# Computed interface preferences of a minibinder against an excisionase family protein

The target was an excisionase family DNA binding protein from Acidobacteriaceae, possibly one domain of a longer chain. Its site posed a mixed chemical problem. The target's F18, L19, I52, A56 and M59 formed a greasy surface, which rewards water-shy side chains. Beside it ran a strand, Q60 to L65, whose backbone could pair with a strand from a binder. Charged residues, R20, D57 and E62, sat around these features and called for partners of opposite charge.

Target sequence: MNLSEREAFVTAQEAAAFLRCSPITVKRLAREGKIPAHFITNGVRKRWRFLISELADRMQAEVSLKASSAPLTQGGSGK

The starting design was an 88-residue minibinder. Its first helix placed E4 and E8 against the target's R20, its second helix set E36 and E40 over V63 and L65, and its first strand, R53 to F58, paired with the target's strand. R71 and L73, on its second strand, reached F18.

Starting design: HSEEELKEILEIANIVKRLLKEREGLEEAAEKIAEELVKELLGIYAAGVIVVRIIVRFEVKGKNYIVKIRRVLENGEPRWVLEEYSVQ

Structure prediction before any mutation:
């Protein structure tokens, strides 16, 4: 087993820095199931844990640009 | 939107512009693609969507580009970097 292949978990505070939002927002999104999240528990409290790779894969956007002069669909559609 | 958001949007767009200018020699297309990317990113930020990775697809001169740009923390400082790109 290659130990360098395992990704370390980060806390909500670390995930918040990565996502550019507050730790409160990170915890809320995790609770709502809107971001990939894990937790550990001591039987009393959840403590959220995150994998940066999972956040990056889930929290991405695809943008298709119509900037070529050949497509005529770029014009005027400000709706 | 905030100055920080605009700065970030321009940072992302400039990565694509430099890529096209410096690695592909597409100076005029680079400017146009960057302008369109800014428009799309403004929409994403205005919608309040939290993203840390942008996959940009476009066609220039019959070639299809896929450019992946990712947010990282370098020495505690956030920045956007070119992850990889492909031409098909």
């Amino acid at each position: 087993m290659n130990l360098s292949e395992r990704e370390a978990f980060v806390t909500a505070q670390e995930a918040a820095a990565f996502l550019r939002c507050s730790p409160i927002t990170v915890k809320r999104l995790a609770r709502e199931g809107k971001i990939p999240a894990h937790f550990i528990t001591n039987g009393v409290r959840k403590r959220w844990r995150f994998l940066i790779s999972e956040l990056a894969d889930r929290m991405q956007a695809e943008v298709s640009l119509k900037a070529s002069s050949a497509p005529l669909t770029q014009g005027g559609s400000g709706k | 939107h905030s100055e920080e958001e605009l700065k970030e949007i321009l940072e992302i767009a400039n990565i694509v512009k430099r890529l096209l200018k410096e690695r592909e020699g597409l100076e005029e297309a680079a400017e146009k693609i960057a302008e369109e990317l800014v428009k799309e990113l403004l929409g994403i930020y205005a919608a309040g969507v939290i993203v840390v990775r942008i996959i940009v697809r476009f066609e220039v001169k019959g070639k299809n580009y896929i450019v992946k740009i990712r947010r990282v923390l370098e020495n505690g400082e956030p920045r956007w970097v070119l992850e990889e790109y492909s031409v098909q």

All structures here, and all gains, losses and neutral results, are computed estimates rather than measurements. Each candidate was compared with the reference, the best design so far.

## 1. E4D, E36V and R53Q

This candidate carried three replacements. In the starting design, the first reference, E4 formed a salt bridge with the target's R20 and E36 packed on L65. R53 packed on A56 and Q60, hydrogen-bonded to Q60, and paired through its backbone with A61. Together the replacements were predicted to be harmful, and the reference stayed. The new side chains could not be placed reliably, so the loss cannot be assigned to any one of them.

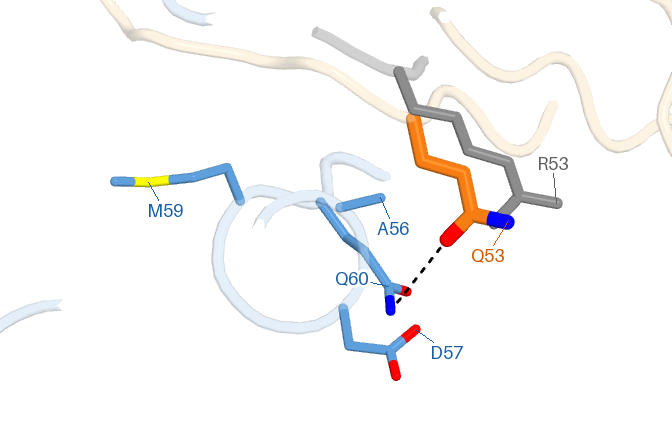
Close-up of R53Q near the target's A56, D57, M59 and Q60, with the old side chain in gray, the new one in orange and the target's residues in blue. The close-ups each come from a single predicted structure, whose polar contacts are dashed; the discussion ignores those that don't recur across predictions.

## 2. I55L

I55 sat in the binder's first strand, where its backbone paired with the target's A61 and V63 while its side chain packed on E62. The replacement was computed to be unfavorable, and the reference was kept. No dependable new contacts could be read. Leucine is as greasy as isoleucine but is not branched next to the backbone, a shape that generally suits strands, and this may explain the loss.

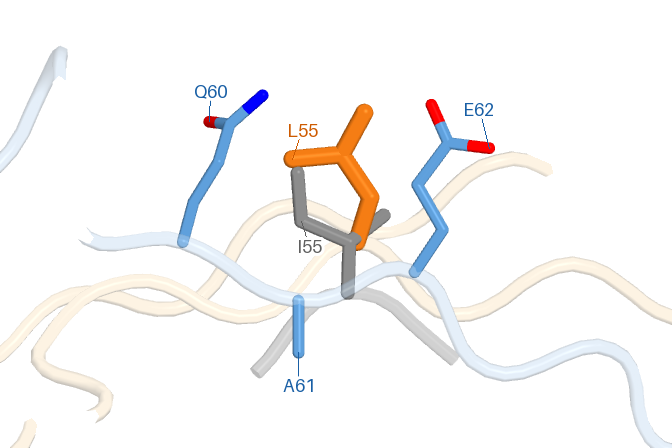
Close-up of I55L with the target's Q60, A61 and E62.

## 3. R71K

R71, on the second strand, hydrogen-bonded to the backbone of the target's F18 and packed on F18 and R20, although its positive charge lay close to that of R20. The predicted effect of the replacement was positive, and this candidate became the reference. K71 kept the hydrogen bond and the packing on F18 but no longer packed on R20. Elsewhere, P78 gained contact with F18, while E8 lost packing on R20 and V52 lost packing on L19. Less bulk beside a like charge may have helped, though the mixed contact changes do not settle it.

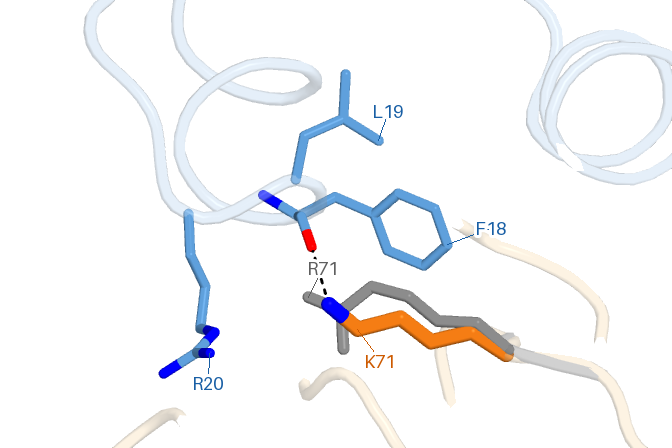
Close-up of R71K with the target's F18, L19 and R20, the old binder laid onto the new pose.

## 4. I55R

Here I55 was exchanged for a long, positively charged side chain at the same strand position, beside the target's E62. This was predicted to be very harmful, and the reference did not change. The modelled position of R55 was too uncertain to show whether it reached E62. Any attraction to that acid apparently did not make up for losing the compact, greasy isoleucine.

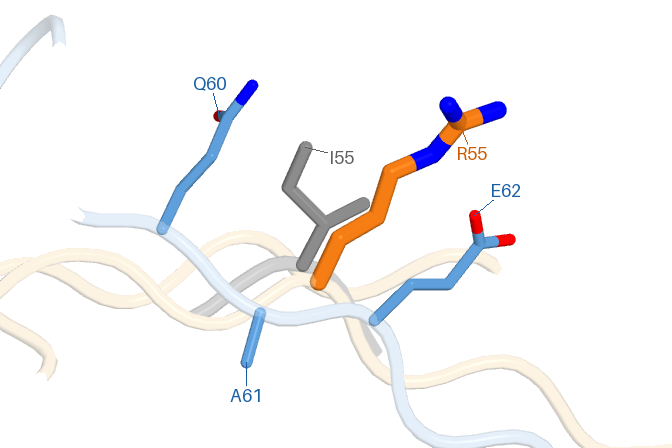
Close-up of I55R with the target's Q60, A61 and E62.

## 5. E40L, V49A and R53E

E40 packed on the target's V63 and L65, and V49, in a loop, made no steady contact. R53 packed on A56 and Q60, hydrogen-bonded to Q60, and paired through its backbone with M59 and A61. The combined effect was computed to be strongly unfavorable, so the reference was retained. None of the three new side chains had a trustworthy placement. R53E reversed a charge at a well-connected position and may have contributed, but the grouping hides each share.

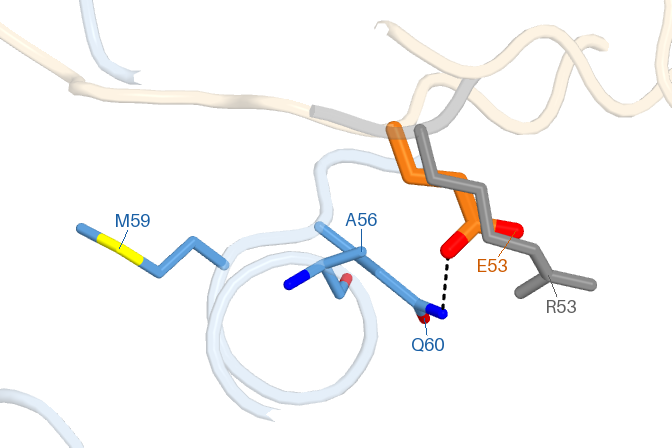
Close-up of R53E with the target's A56, M59 and Q60.

## 6. L73E

L73, on the second strand, packed on the target's F18 and I52. Its replacement by glutamate was predicted to be very harmful, and the reference stood. E73 made no steady contact with the target. V51 gained packing on Q60, while R53 lost its packing on A56. A charged side chain is a poor substitute for a greasy one beside F18 and I52, which is the likely reason.

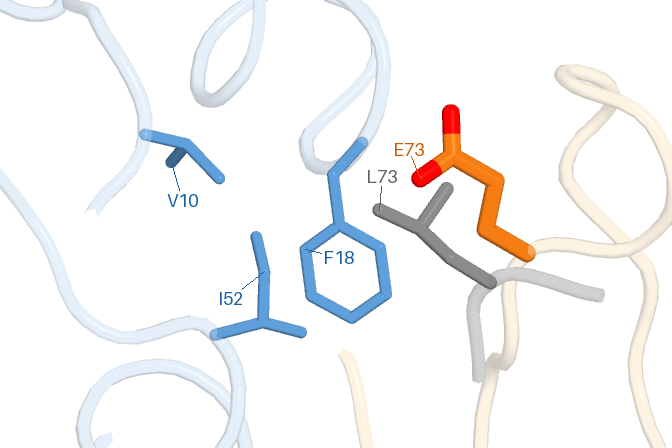
Close-up of L73E with the target's V10, F18 and I52.

## 7. E4V

E4, on the first helix, packed on the target's R20. For its replacement by valine the predicted effect was negative, and the reference was unchanged. V4 still packed on R20, so contact alone does not account for the result. The missing negative charge beside a positively charged residue is a plausible cause.

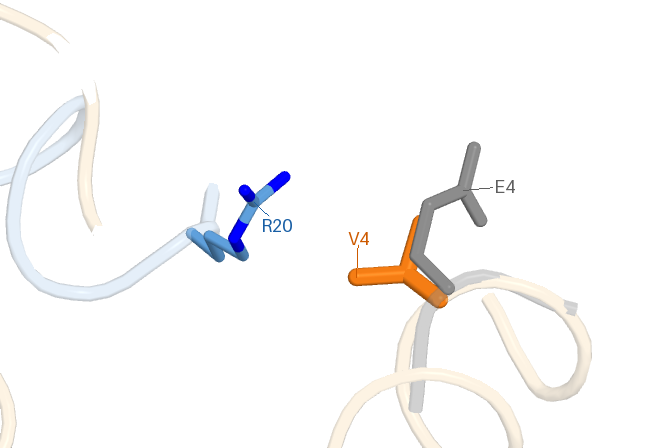
Close-up of E4V with the target's R20, the old binder laid onto the new pose.

## 8. R53Y

In the reference, R53 packed on A56 and Q60, hydrogen-bonded to Q60, and paired through its backbone with M59 and A61. Tyrosine in its place was computed to be strongly unfavorable, and the candidate was not carried forward. The pose of Y53 was not reliable enough to describe its contacts. Tyrosine is large and can hydrogen-bond, but it lacks arginine's positive charge, which may be what this position needs.

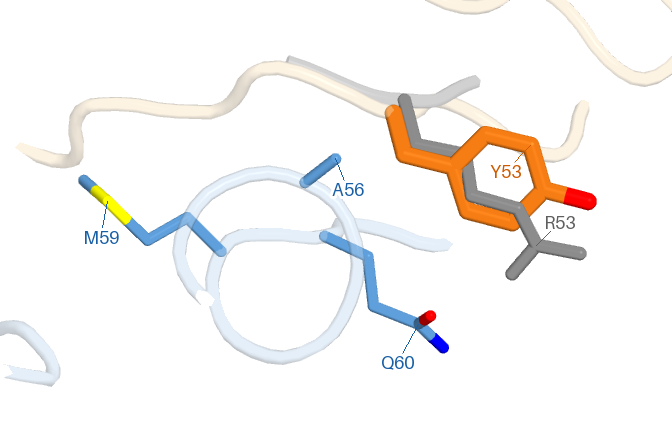
Close-up of R53Y with the target's A56, M59 and Q60.

## 9. E5Y, V52D and K71L

E5 made only marginal contact with the target's R20. V52 packed on F18, L55, A56 and M59 and paired through its backbone with M59. K71 packed on F18 and hydrogen-bonded to its backbone. The set was predicted to be very harmful, leaving the reference in place. No new contacts could be assigned with confidence. V52D put a charge in greasy surroundings and K71L removed a polar group, so either could have hurt, but the candidate does not separate them.

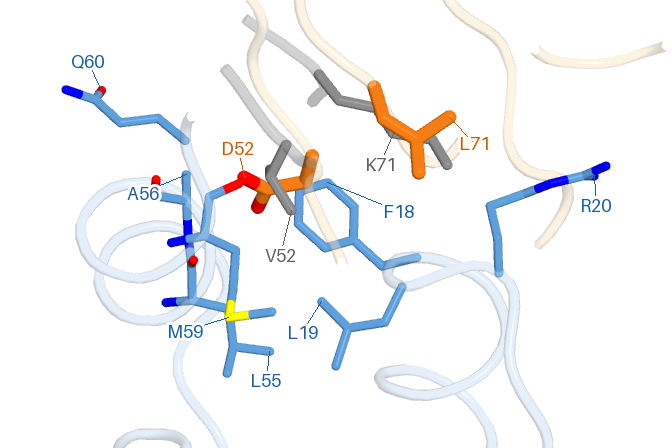
Close-up of V52D and K71L with the target's F18, L19, R20, L55, A56, M59 and Q60.

## 10. E4D

This candidate tested E4D alone, again where E4 packed on the target's R20. The replacement was predicted to be helpful, and the candidate became the new reference. D4 also packed on R20. Aspartate keeps the negative charge on a shorter side chain, which may fit better here, although the listed contacts do not show why.

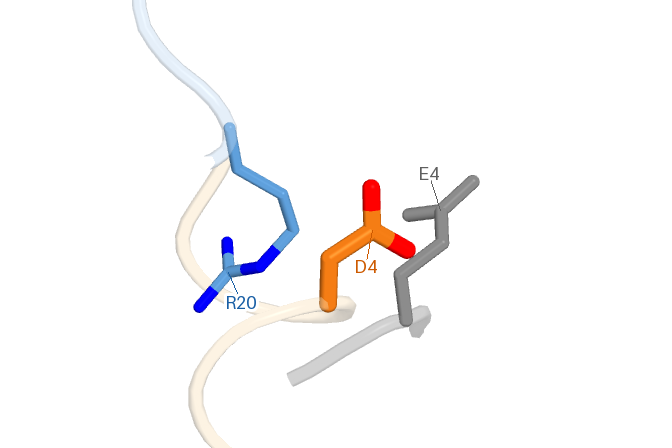
Close-up of E4D with the target's R20.

## 11. K61R

K61 lay in a loop and made no steady contact with the target. Even so, its replacement was computed to be strongly unfavorable, and the reference held. R61 made no steady contact either. Elsewhere, R53 lost a hydrogen bond to the backbone of A56 and a salt bridge with D57, and R70 lost packing on S53. Why so mild a change away from the contacts should matter this much is not explained.

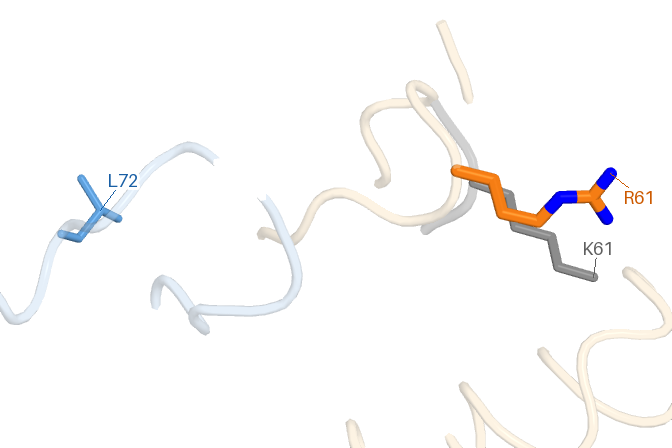
Close-up of K61R with the target's L72.

## 12. R53N

R53 now formed a salt bridge with the target's D57 and hydrogen bonds to Q60 and the backbone of A56. It also packed on A56 and Q60 and paired through its backbone with M59 and A61. Asparagine was predicted to be very harmful, and the reference was kept. N53 preserved the backbone pairing, the hydrogen bond to A56 and the packing on Q60, but lost the salt bridge, the hydrogen bond to Q60 and the packing on A56. R70 gained a salt bridge with D57 but lost packing on S53 and A56; I55 gained packing on Q60, and V52 lost packing on L55. The short, uncharged side chain probably could not replace arginine's reach and charge.

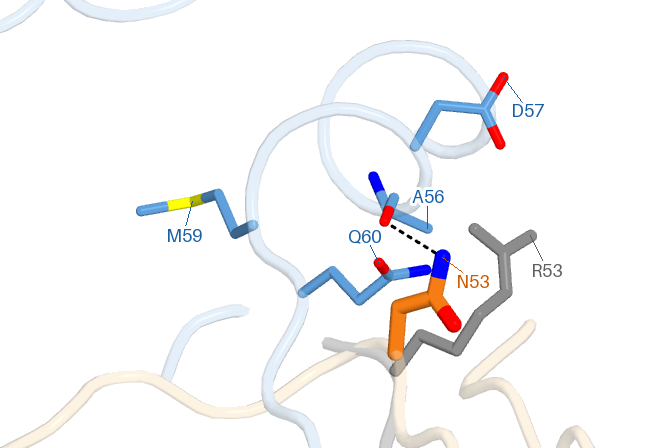
Close-up of R53N with the target's A56, D57, M59 and Q60.

## 13. K21R

K21, on the first helix, had no steady contact with the target. The predicted effect of its replacement was negative, and the reference remained. R21 stayed out of contact too. R53 again lost its hydrogen bond to A56 and its salt bridge with D57, and R70 its packing on S53. The charge was unchanged, and the contacts offer no direct explanation.

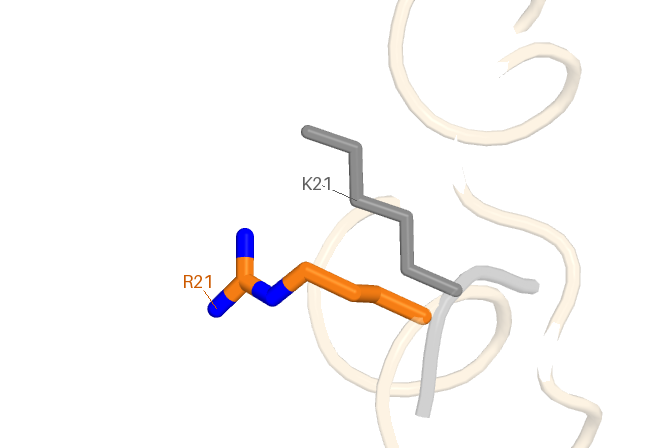
Close-up of K21R, with no target residue close enough to be drawn.

## 14. V52A, K61R and P78F

V52 packed on the target's F18, L55, A56 and M59 and paired through its backbone with M59. K61 was out of contact, and P78 packed on F18. The combination was computed to be favorable, and this candidate became the reference. A52 kept its backbone pairing and its packing on F18 and A56, while F78 packed on both A17 and F18. R70 gained a salt bridge with D57, as R53 lost its own along with its hydrogen bond to A56, and R70 lost packing on S53. The larger aromatic surface of F78 may have helped. K61R had been unfavorable alone, but the shares of V52A and P78F remain unseparated.

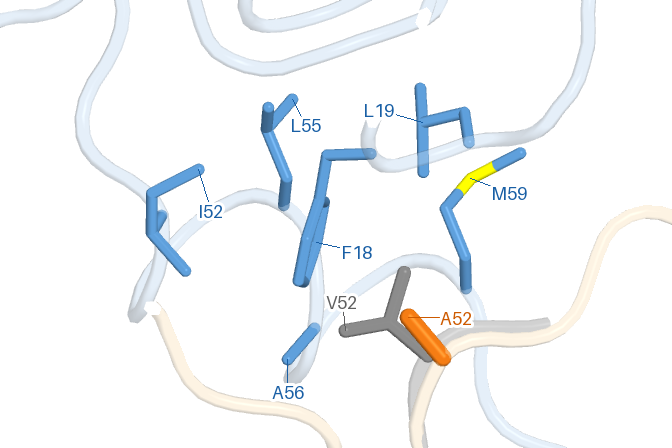
Close-up of V52A with the target's F18, L19, I52, L55, A56 and M59.

## 15. L37V

L37, on the second helix, only grazed the target's V63 and L65. Its replacement was predicted to be harmless, with no real gain, so the reference stayed. V37 kept a marginal contact with L65. V56 shifted its packing from L65 to V63, and E40 lost packing on L65. One small greasy side chain had replaced another at the edge of the interface, which fits the neutral result.

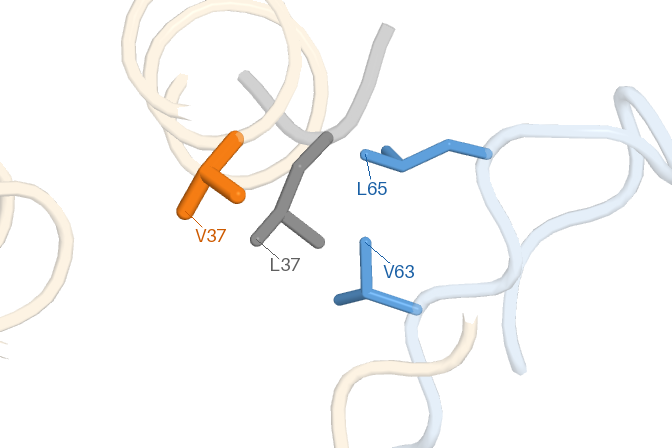
Close-up of L37V with the target's V63 and L65.

## 16. V60Q

V60, at the far end of the first strand, made no steady contact with the target. Glutamine there was computed to be neutral, and the reference was not replaced. Q60 in the binder also made no steady contact, although E36 lost its packing on L65. A position out of contact can plausibly accept a polar side chain.

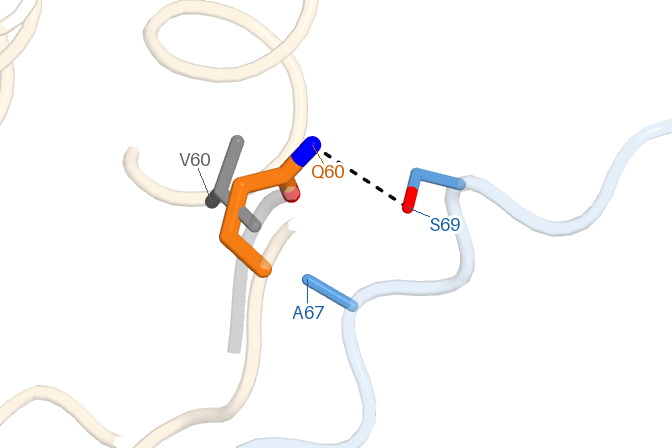
Close-up of V60Q with the target's A67 and S69.

## Final design

The best design overall was candidate 14, which combined R71K, E4D, V52A, K61R and P78F. It was predicted to be far better than the starting design.

Final design: HSEDELKEILEIANIVKRLLKEREGLEEAAEKIAEELVKELLGIYAAGVIVARIIVRFEVRGKNYIVKIRKVLENGEFRWVLEEYSVQ

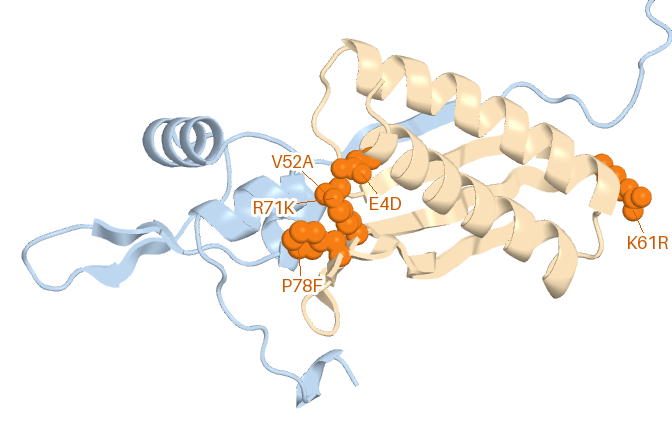
The whole final complex, with the target in pale blue, the binder in pale orange and the side chains that differ from the start as orange spheres.

## What this target wants from a binder

The predictions favor a binder strand paired with the target's M59 to L65. Within it, position 55 favored isoleucine over both leucine and arginine. Position 53 favored arginine: asparagine and tyrosine were each strongly unfavorable alone, while glutamine and glutamate appeared only in losing groups.

Around F18 and I52, position 73 called for a greasy side chain and did not tolerate glutamate. Position 71 favored lysine over arginine; leucine was tried only in a losing group. Alanine at 52 and phenylalanine at 78 belonged to a winning group, so both are promising but not proven separately. Aspartate at 52 appeared only in a losing group.

Near R20, position 4 favored a short acid, with aspartate ahead of glutamate and valine worse, though D4 is not among the contacts of the final model. E8 keeps a modelled salt bridge with R20 there, and R70 forms one with D57.

Positions 37 and 60 appeared tolerant of the changes tried. Lack of contact did not guarantee tolerance, however: K21R was unfavorable, and K61R was harmful alone yet part of the best design. The predictions therefore favor avoiding acids on the greasy patch, keeping arginine at 53, and retesting distant replacements whenever their surroundings change.